Mutating a minibinder against a CARDB domain-containing protein

The surface that this binder covered on its target, a CARDB domain-containing protein from Pseudomonadota, was made mostly of strands, with loops at their edges. It offered aromatic rings, small hydrophobic side chains and a polar patch of asparagines and glutamate. The 64-residue minibinder laid two helices across it.

Target sequence: MASGTLGQADLAATTNTAVYTVPAGKVASFNVNVLNRTTSNVTVRMAISATSSPTNSEFLEYEATVPANGVMERTGLVASAGKNLVIYASSTGVSVNVFGFEE

Starting binder sequence: SMREKLIKMADAMIEQLKKQVINKKVYEVNLRQFENMFKRFGGEDDYDVLEDFKRRLEEAFKRQ

The predicted pose of the binder on its target:
């Protein structure tokens, strides 16, 4: 994907998901929306990592609460080729959308 | 072109918003996200893209 929606997922519970991986030879500029579709609070981890198993230094959010029917977001993210946007949610019912472009 | 990339991003954001509940927080987040991207990458000839996004976002919010 070159621009627009770079990644999208309905997350499994308690599972690291690489929602978007920056293609070889590209740099991506993007925003992330994490929508809690449920009526309960959920917790979320977000990282930019070389693997699907982020190390502590790679987290942007760690156990952040997304309120019922709420949204968590990060803007102004830049990642180089081979990096993964890895998202983890405490429960199902969480949508992730990655919008931006590669150059 | 960067203009084309911004248009595609705006279209993708609006298309997704039409598929979900848009409360005030969702509205504010999406406005901020596109404005920030536009500030970084948009030029003087691209303000119509920003204004069109704002109009479409407001329309989507008001039709909830």
């Amino acid at each position: 994907m070159a621009s627009g929606t770079l990644g999208q997922a309905d997350l499994a519970a308690t599972t690291n998901t690489a929602v978007y991986t920056v293609p070889a030879g590209k740099v991506a500029s993007f925003n992330v929306n994490v929508l809690n579709r449920t009526t309960s609070n959920v917790t979320v981890r977000m990282a930019i990592s070389a693997t699907s198993s982020p190390t502590n230094s790679e987290f942007l959010e760690y156990e952040a609460t997304v309120p019922a029917n709420g949204v968590m977001e990060r803007t102004g993210l830049v990642a180089s080729a081979g990096k993964n946007l890895v998202i983890y949610a405490s429960s199902t019912g969480v949508s992730v959308n990655v919008f931006g472009f590669e150059e | 072109s960067m203009r084309e990339k911004l248009i595609k991003m705006a279209d993708a954001m609006i298309e997704q918003l039409k598929k979900q509940v848009i409360n005030k927080k969702v509205y504010e987040v999406n406005l901020r996200q596109f404005e920030n991207m536009f500030k970084r990458f948009g030029g003087e000839d691209d303000y119509d893209v920003l204004e069109d996004f704002k109009r479409r976002l407001e329309e989507a919010f008001k039709r909830q």

The binder's first helix lay over target Ser3, Phe99 and Phe101, while its second ran from target Val71 past Glu73, Asn33 and Asn31 to Ser29. All structures and binding outcomes here were computed, and none was measured. Each variant was made from the parent sequence, meaning the best design up to that point, and compared with it.

1. Mutating Asn36 to Gln and Phe41 to Leu was predicted to make binding weaker. In the second helix, Asn36 had only grazed target Thr75, whereas Phe41 had rested against target Ser29 and Phe101. The variant had no reliable bound structure. Losing the aromatic ring was a plausible cause, though the two mutations were not separated.

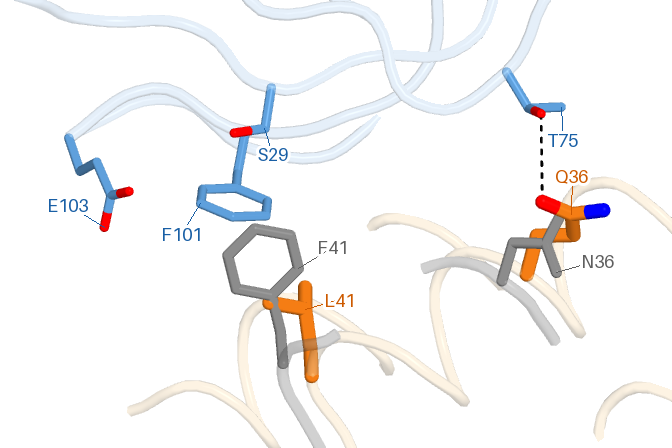
Asn36 to Gln and Phe41 to Leu, with old side chains in gray, new ones in orange, and target Ser29, Thr75, Phe101 and Glu103 in blue. Each close-up shows one of several predicted models, with close polar atoms joined by dashes; the text counts only contacts that most of the models share.

2. Given Met9 to Tyr and Val26 to Ile, the model expected greatly diminished binding. Met9 in the first helix had lain on target Phe99 and Gly100, and Val26 in the second on target Val71. Both mutations added bulk and changed shape, but the complex was too uncertain to show which mattered.

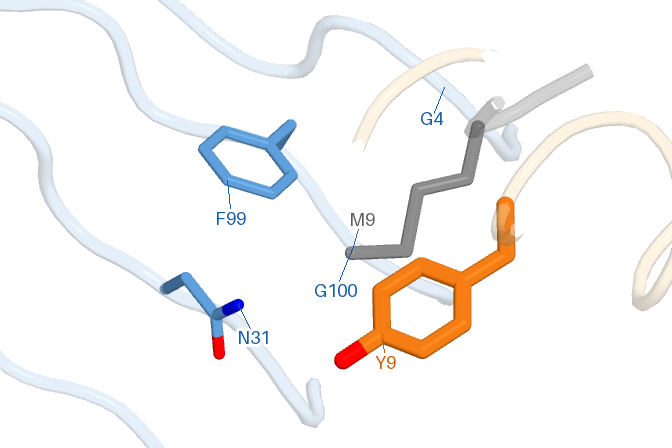
Met9 to Tyr, beside target Gly4, Asn31, Phe99 and Gly100.

3. Relative to the parent sequence, Val29 to Ala with Asn30 to Ala seemed to strongly disfavor the modelled complex. In the second helix, Val29 had contacted target Val71 and Glu73, and Asn30 had just brushed target Asn33. With both shortened, the binder could not be placed with confidence, and neither mutation could be blamed alone.

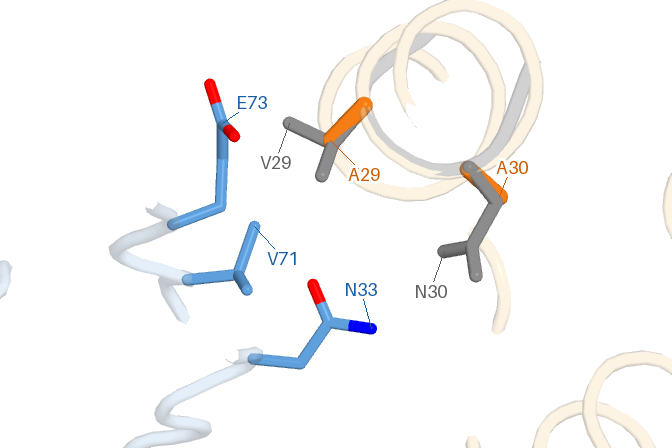
Val29 to Ala and Asn30 to Ala, overlaid on the parent's pose near target Asn33, Val71 and Glu73.

4. Phe41 to Met, when placed in the parent sequence, appeared highly unfavorable to predicted binding. No dependable complex emerged once the ring against target Ser29 and Phe101 was gone. Methionine, like the leucine tried earlier, is hydrophobic, so the result suggested that this site needed the flat aromatic face as well.

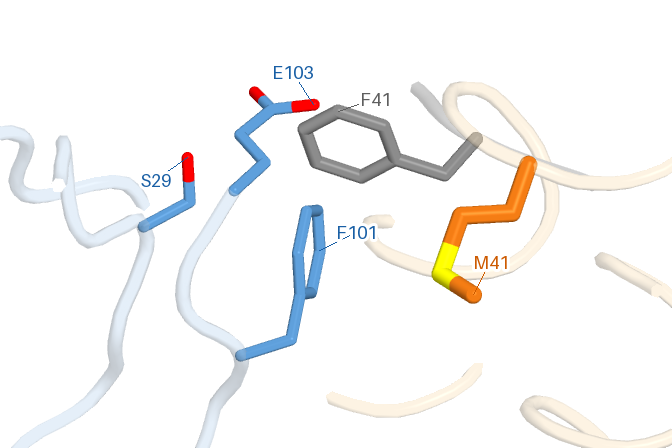
Phe41 to Met, beside target Ser29, Phe101 and Glu103.

5. The Val26 to Leu variant's affinity was estimated to be close to that of the parent sequence. Leucine kept valine's contact with target Val71, and binder Asn36 settled against target Thr75. The longer side chain was apparently tolerated, but the parent stayed unchanged.

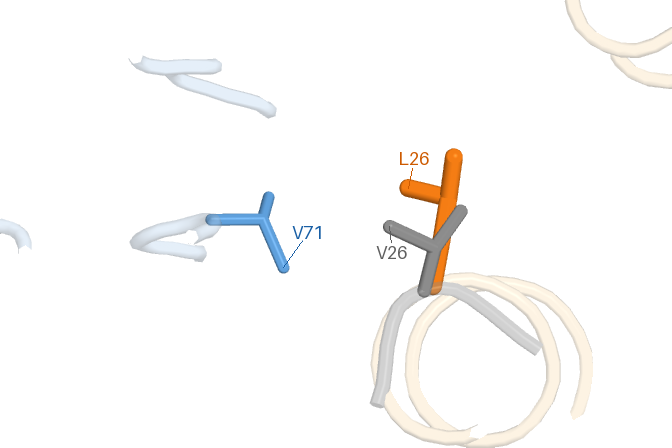
Val26 to Leu, beside target Val71.

6. The Gln33 to Leu variant was predicted to engage the target far less strongly than the parent sequence did. From the second helix, Gln33 had hydrogen-bonded to target Asn33, Glu73 and the backbone of Val32, while its own backbone bonded to target Asn31. The variant found no convincing placement, probably because a leucine side chain cannot form hydrogen bonds and would leave these polar groups without a partner.

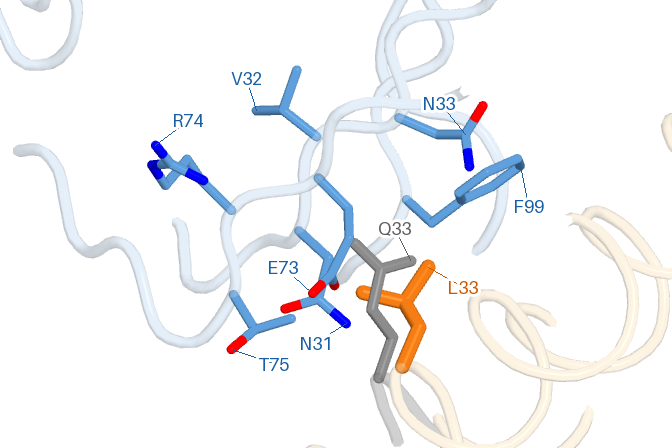
Gln33 to Leu, among target Asn31, Val32, Asn33, Glu73 and Thr75.

7. Mutating Lys5 to Met and Arg32 to Asp made computed binding much weaker. Lys5 in the first helix had touched target Ser3 and Phe101 and hydrogen-bonded to the backbone of target Glu102. Arg32 in the second had formed a salt bridge with target Glu73. No trustworthy complex remained. Aspartate would be expected to repel that glutamate, although the lysine's loss may also have contributed.

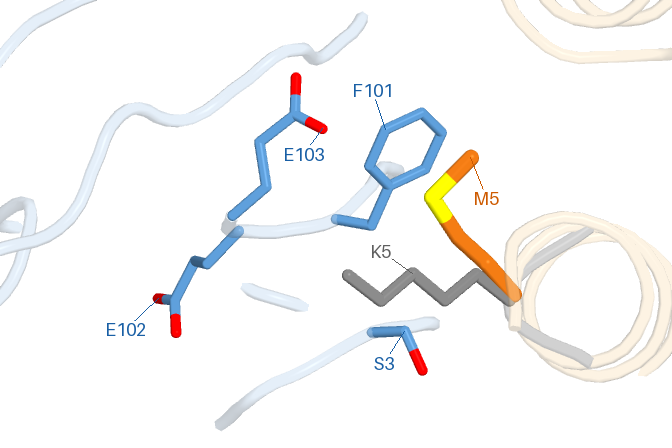
Lys5 to Met, overlaid on the parent's pose near target Ser3, Phe101, Glu102 and Glu103.

8. Given Ala12 to Leu and Gln16 to Glu, the model expected sharply diminished binding. In the first helix, Ala12 had nestled against target Gly4, Thr5 and Phe99, while Gln16 had hydrogen-bonded to target Gln8 and contacted Asn97 and Phe99. Crowding by leucine or the new charge on glutamate could have explained why the bound arrangement became uncertain.

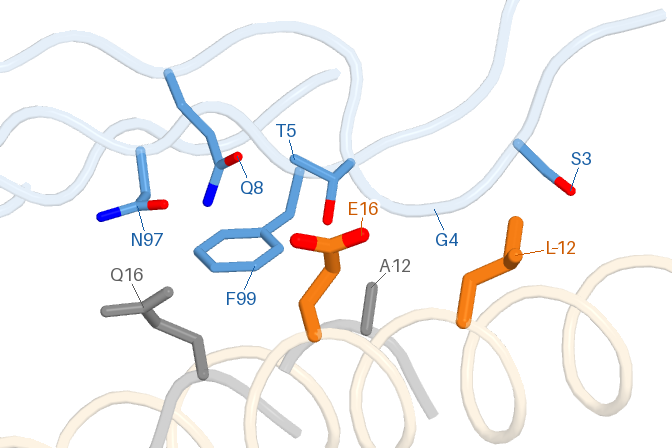
Ala12 to Leu and Gln16 to Glu, beside target Gly4, Thr5, Gln8, Asn97 and Phe99.

9. Relative to the parent sequence, Met9 to Ser with Val29 to Asn was predicted to strongly disfavor complex formation. The old side chains had covered target Phe99 and Gly100, and target Val71 and Glu73, respectively. The variant had no clear binding mode, perhaps because polar groups suited these largely hydrophobic contacts poorly.

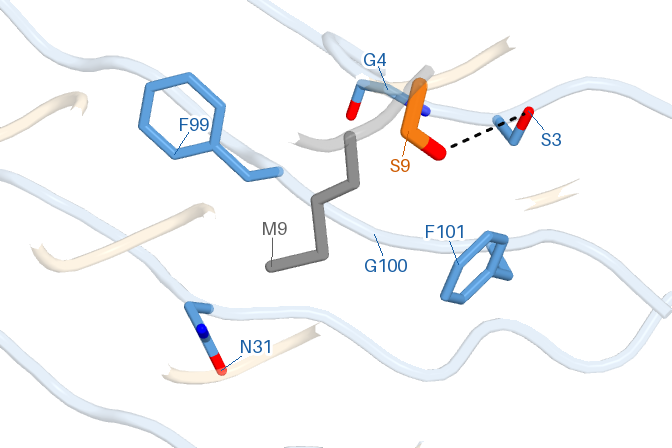
Met9 to Ser, beside target Gly4, Phe99, Gly100 and Phe101.

10. Gln33 to Val and Met37 to Leu together seemed very unfavorable to modelled binding, and left the binder's position unresolved. Valine could not reproduce the glutamine's hydrogen bonds to target Asn33 and Glu73, consistent with variant 6. Met37, a turn further along the helix, had leaned on target Phe30 and Phe101, but its share of the loss was unknown.

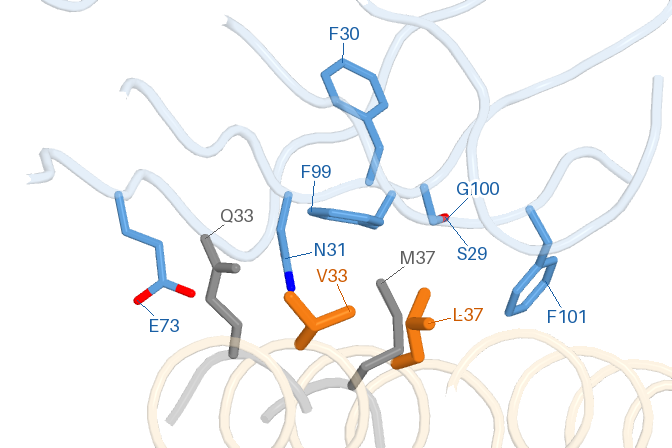
Gln33 to Val and Met37 to Leu, beside target Phe30, Asn31, Glu73 and Phe101.

11. The Met9 to Trp variant's affinity was estimated to be far lower than that of the parent sequence. Flexible methionine had fitted against target Phe99 and Gly100, whereas tryptophan gave no reliable complex. This single mutation suggested that the space was too tight for a large, rigid ring.

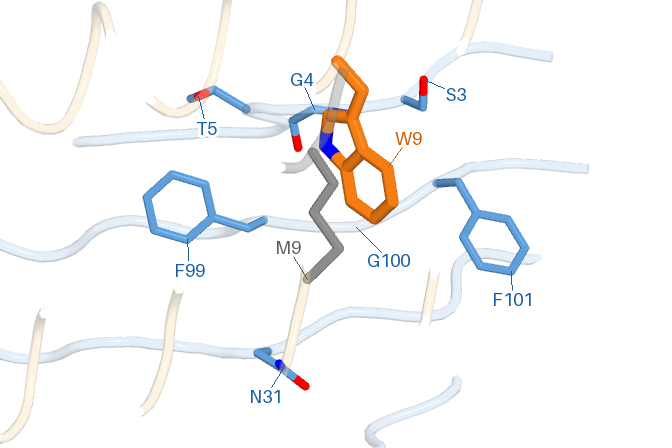
Met9 to Trp, beside target Gly4, Thr5, Phe99 and Gly100.

12. The variant with Lys8 to Asp and Ala12 to Gly was predicted to engage the target less strongly than the parent sequence did. In the first helix, Lys8 had touched target Ser3, and Ala12 target Gly4, Thr5 and Phe99. Glycine removed a contacting methyl group, and both new residues tend to destabilize helices, but the structure was too doubtful to settle the cause.

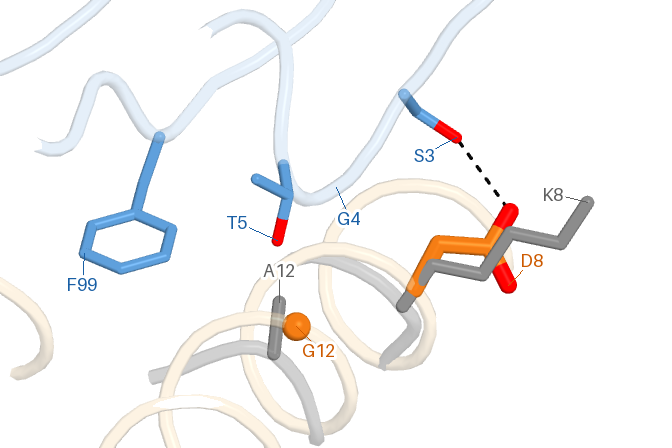
Lys8 to Asp and Ala12 to Gly, beside target Ser3, Gly4, Thr5 and Phe99.

13. Mutating Val26 to Ile and Arg40 to His made predicted binding much weaker, with no well-defined complex. Val26 had contacted target Val71, while Arg40 in the second helix had only skimmed target Ser29, Gly76, Leu77 and Val78. Isoleucine had also been present in variant 2, which cast suspicion on it without isolating its effect.

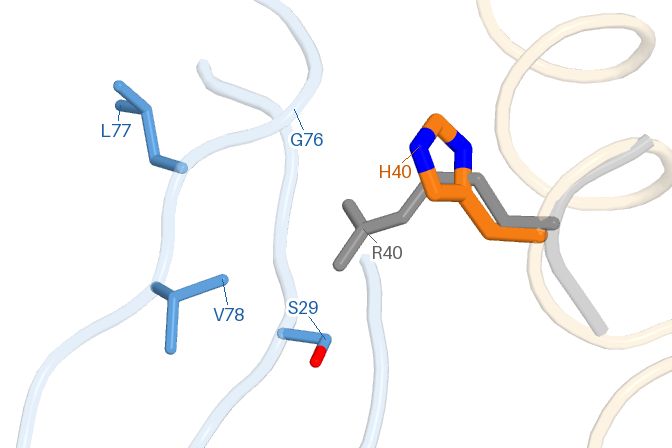
Arg40 to His, overlaid on the parent's pose near target Ser29, Gly76, Leu77 and Val78.

14. Given Met9 to Trp and Asn30 to Gln, the model expected greatly diminished binding and could not position the binder reliably. Tryptophan in place of the methionine on target Phe99 and Gly100 had already done this alone, so little could be learned about lengthening Asn30 near target Asn33.

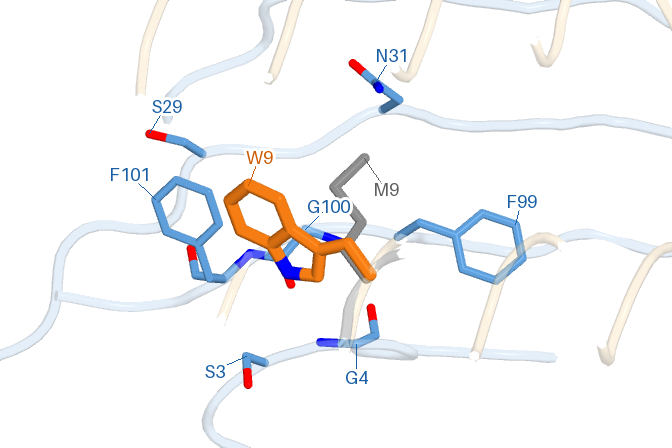
Met9 to Trp, overlaid on the parent's pose near target Asn31, Phe99, Gly100 and Phe101.

15. Relative to the parent sequence, Met2 to Leu with Val26 to Ser seemed to disfavor the computed complex. Leu2 in the first helix preserved the contact with target Phe101, and binder Met37 gained one with target Ser29, but Ser26 scarcely reached target Val71. Losing hydrophobic cover there was the likelier explanation.

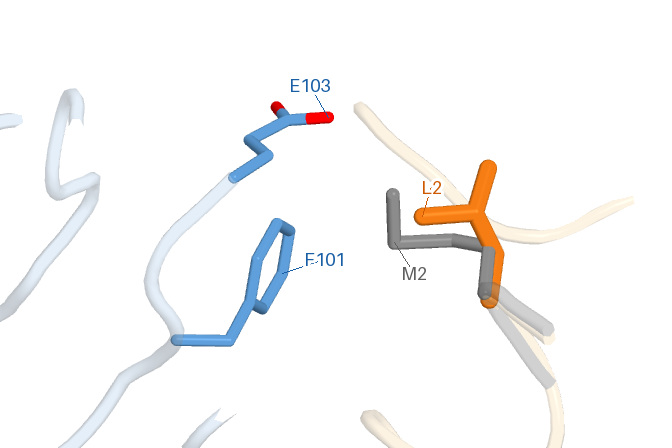
Met2 to Leu, beside target Phe101 and Glu103.

16. Lys8 to Glu and Val29 to Ala, when placed in the parent sequence, appeared favorable to predicted binding, and both were carried forward. Glu8 kept the contact with target Ser3 and added a hydrogen bond to it. Ala29 still met target Val71 but no longer Glu73, and binder Gln33 lost its bond to the backbone of target Val32. The new hydrogen bond may have helped, though neither mutation was tested alone. In hindsight, Asn30 to Ala became the stronger suspect in variant 3.

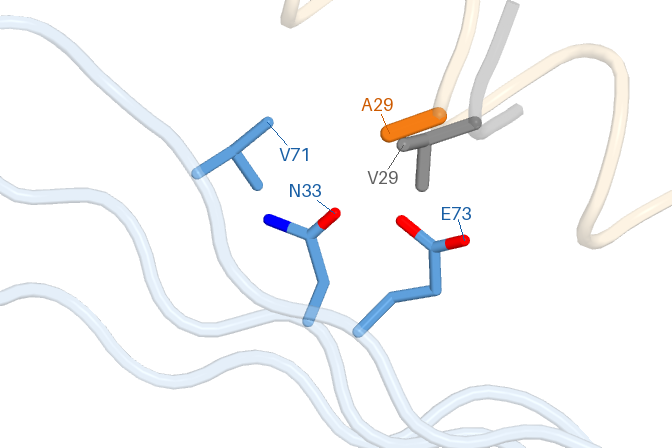
Val29 to Ala, beside target Asn33, Val71 and Glu73.

17. The Val26 to Leu variant's affinity was estimated to be higher than that of the new parent sequence, and the mutation was kept. Leucine sat against target Val71 as valine had, so the contacts did not explain the gain. The same mutation had been neutral in variant 5. Possibly the smaller Ala29, one helical turn away, now let it fit better.

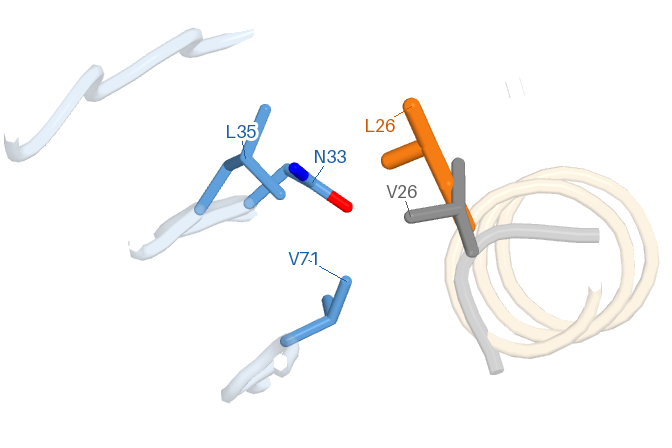
Val26 to Leu, beside target Asn33, Leu35 and Val71.

18. The variant with Met9 to Ile and Gln16 to Thr was predicted to engage the target more strongly than the parent sequence did, and became the new parent. Ile9 retained target Gly100 but not Phe99, while Thr16 retained target Phe99 but not Gln8 or Asn97. Binder Asn36 also lost a hydrogen bond to target Thr75, and binder Met37 its contact with target Phe30. These losses left the improvement unexplained.

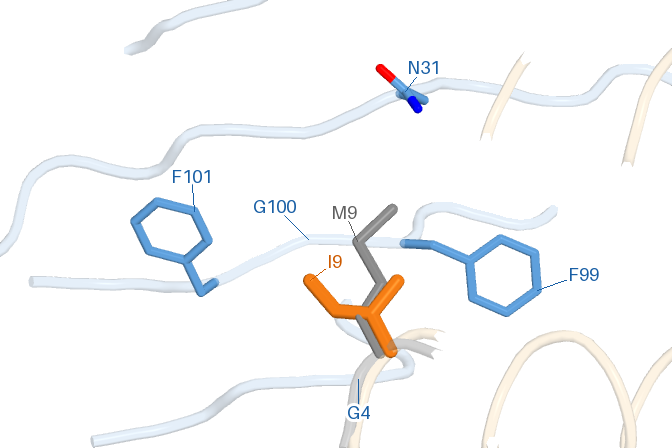
Met9 to Ile, beside target Gly4, Asn31, Phe99, Gly100 and Phe101.

19. Mutating Gln20 to Phe and Lys24 to Arg left predicted binding about the same, and neither was kept. In the binder's loop, Gln20 had lightly touched target Leu35 and Asn97, whereas Phe20 lay against target Leu35, Arg37 and Ser95. Position 24 in the second helix made no lasting contact with either side chain. Added contact thus brought no evident benefit.

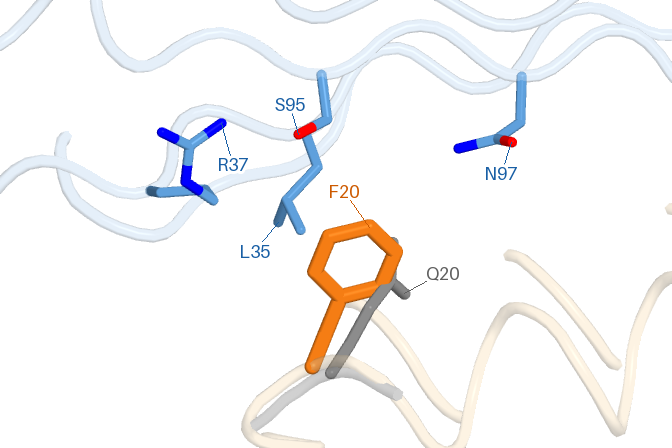
Gln20 to Phe, beside target Leu35, Arg37, Ser95 and Asn97.

The best design was variant 18, carrying Lys8 to Glu, Met9 to Ile, Gln16 to Thr, Val26 to Leu and Val29 to Ala. Its interface was modelled with confidence, and its predicted binding was far better than the starting design's.

Final binder sequence: SMREKLIEIADAMIETLKKQVINKKLYEANLRQFENMFKRFGGEDDYDVLEDFKRRLEEAFKRQ

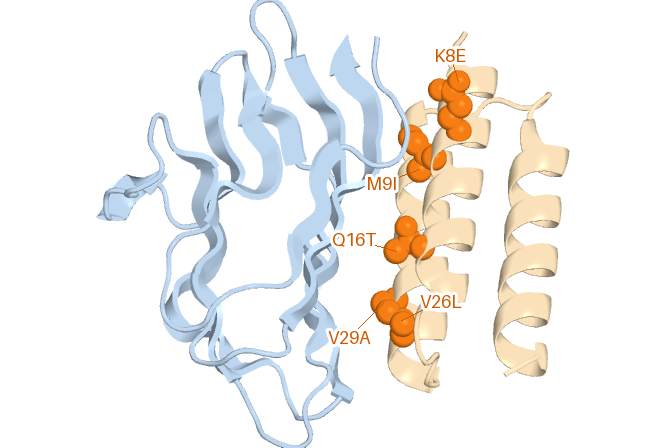
The final complex, with the target in pale blue, the binder in pale orange and the mutated side chains as orange spheres.

For this target, the predictions favored a polar center flanked by hydrophobic contacts. Single mutations gave the clearest support for binder Gln33, hydrogen-bonding to target Asn33 and Glu73, and for aromatic Phe41 against target Phe101. Leu26 over target Val71 and Leu35 was favored once Glu8 and Ala29 were present. Paired mutations pointed less firmly to an aliphatic residue at binder position 9 over target Gly100, small Ala12 and Thr16 on target Phe99, Glu8 at target Ser3, and positive Arg32 opposite target Glu73. The predictions disfavored hydrophobic replacements for binder Gln33, losing the ring at 41 and adding a large ring at 9. More tentatively, they also argued against serine at 9, serine or isoleucine at 26, and an acidic side chain at 32.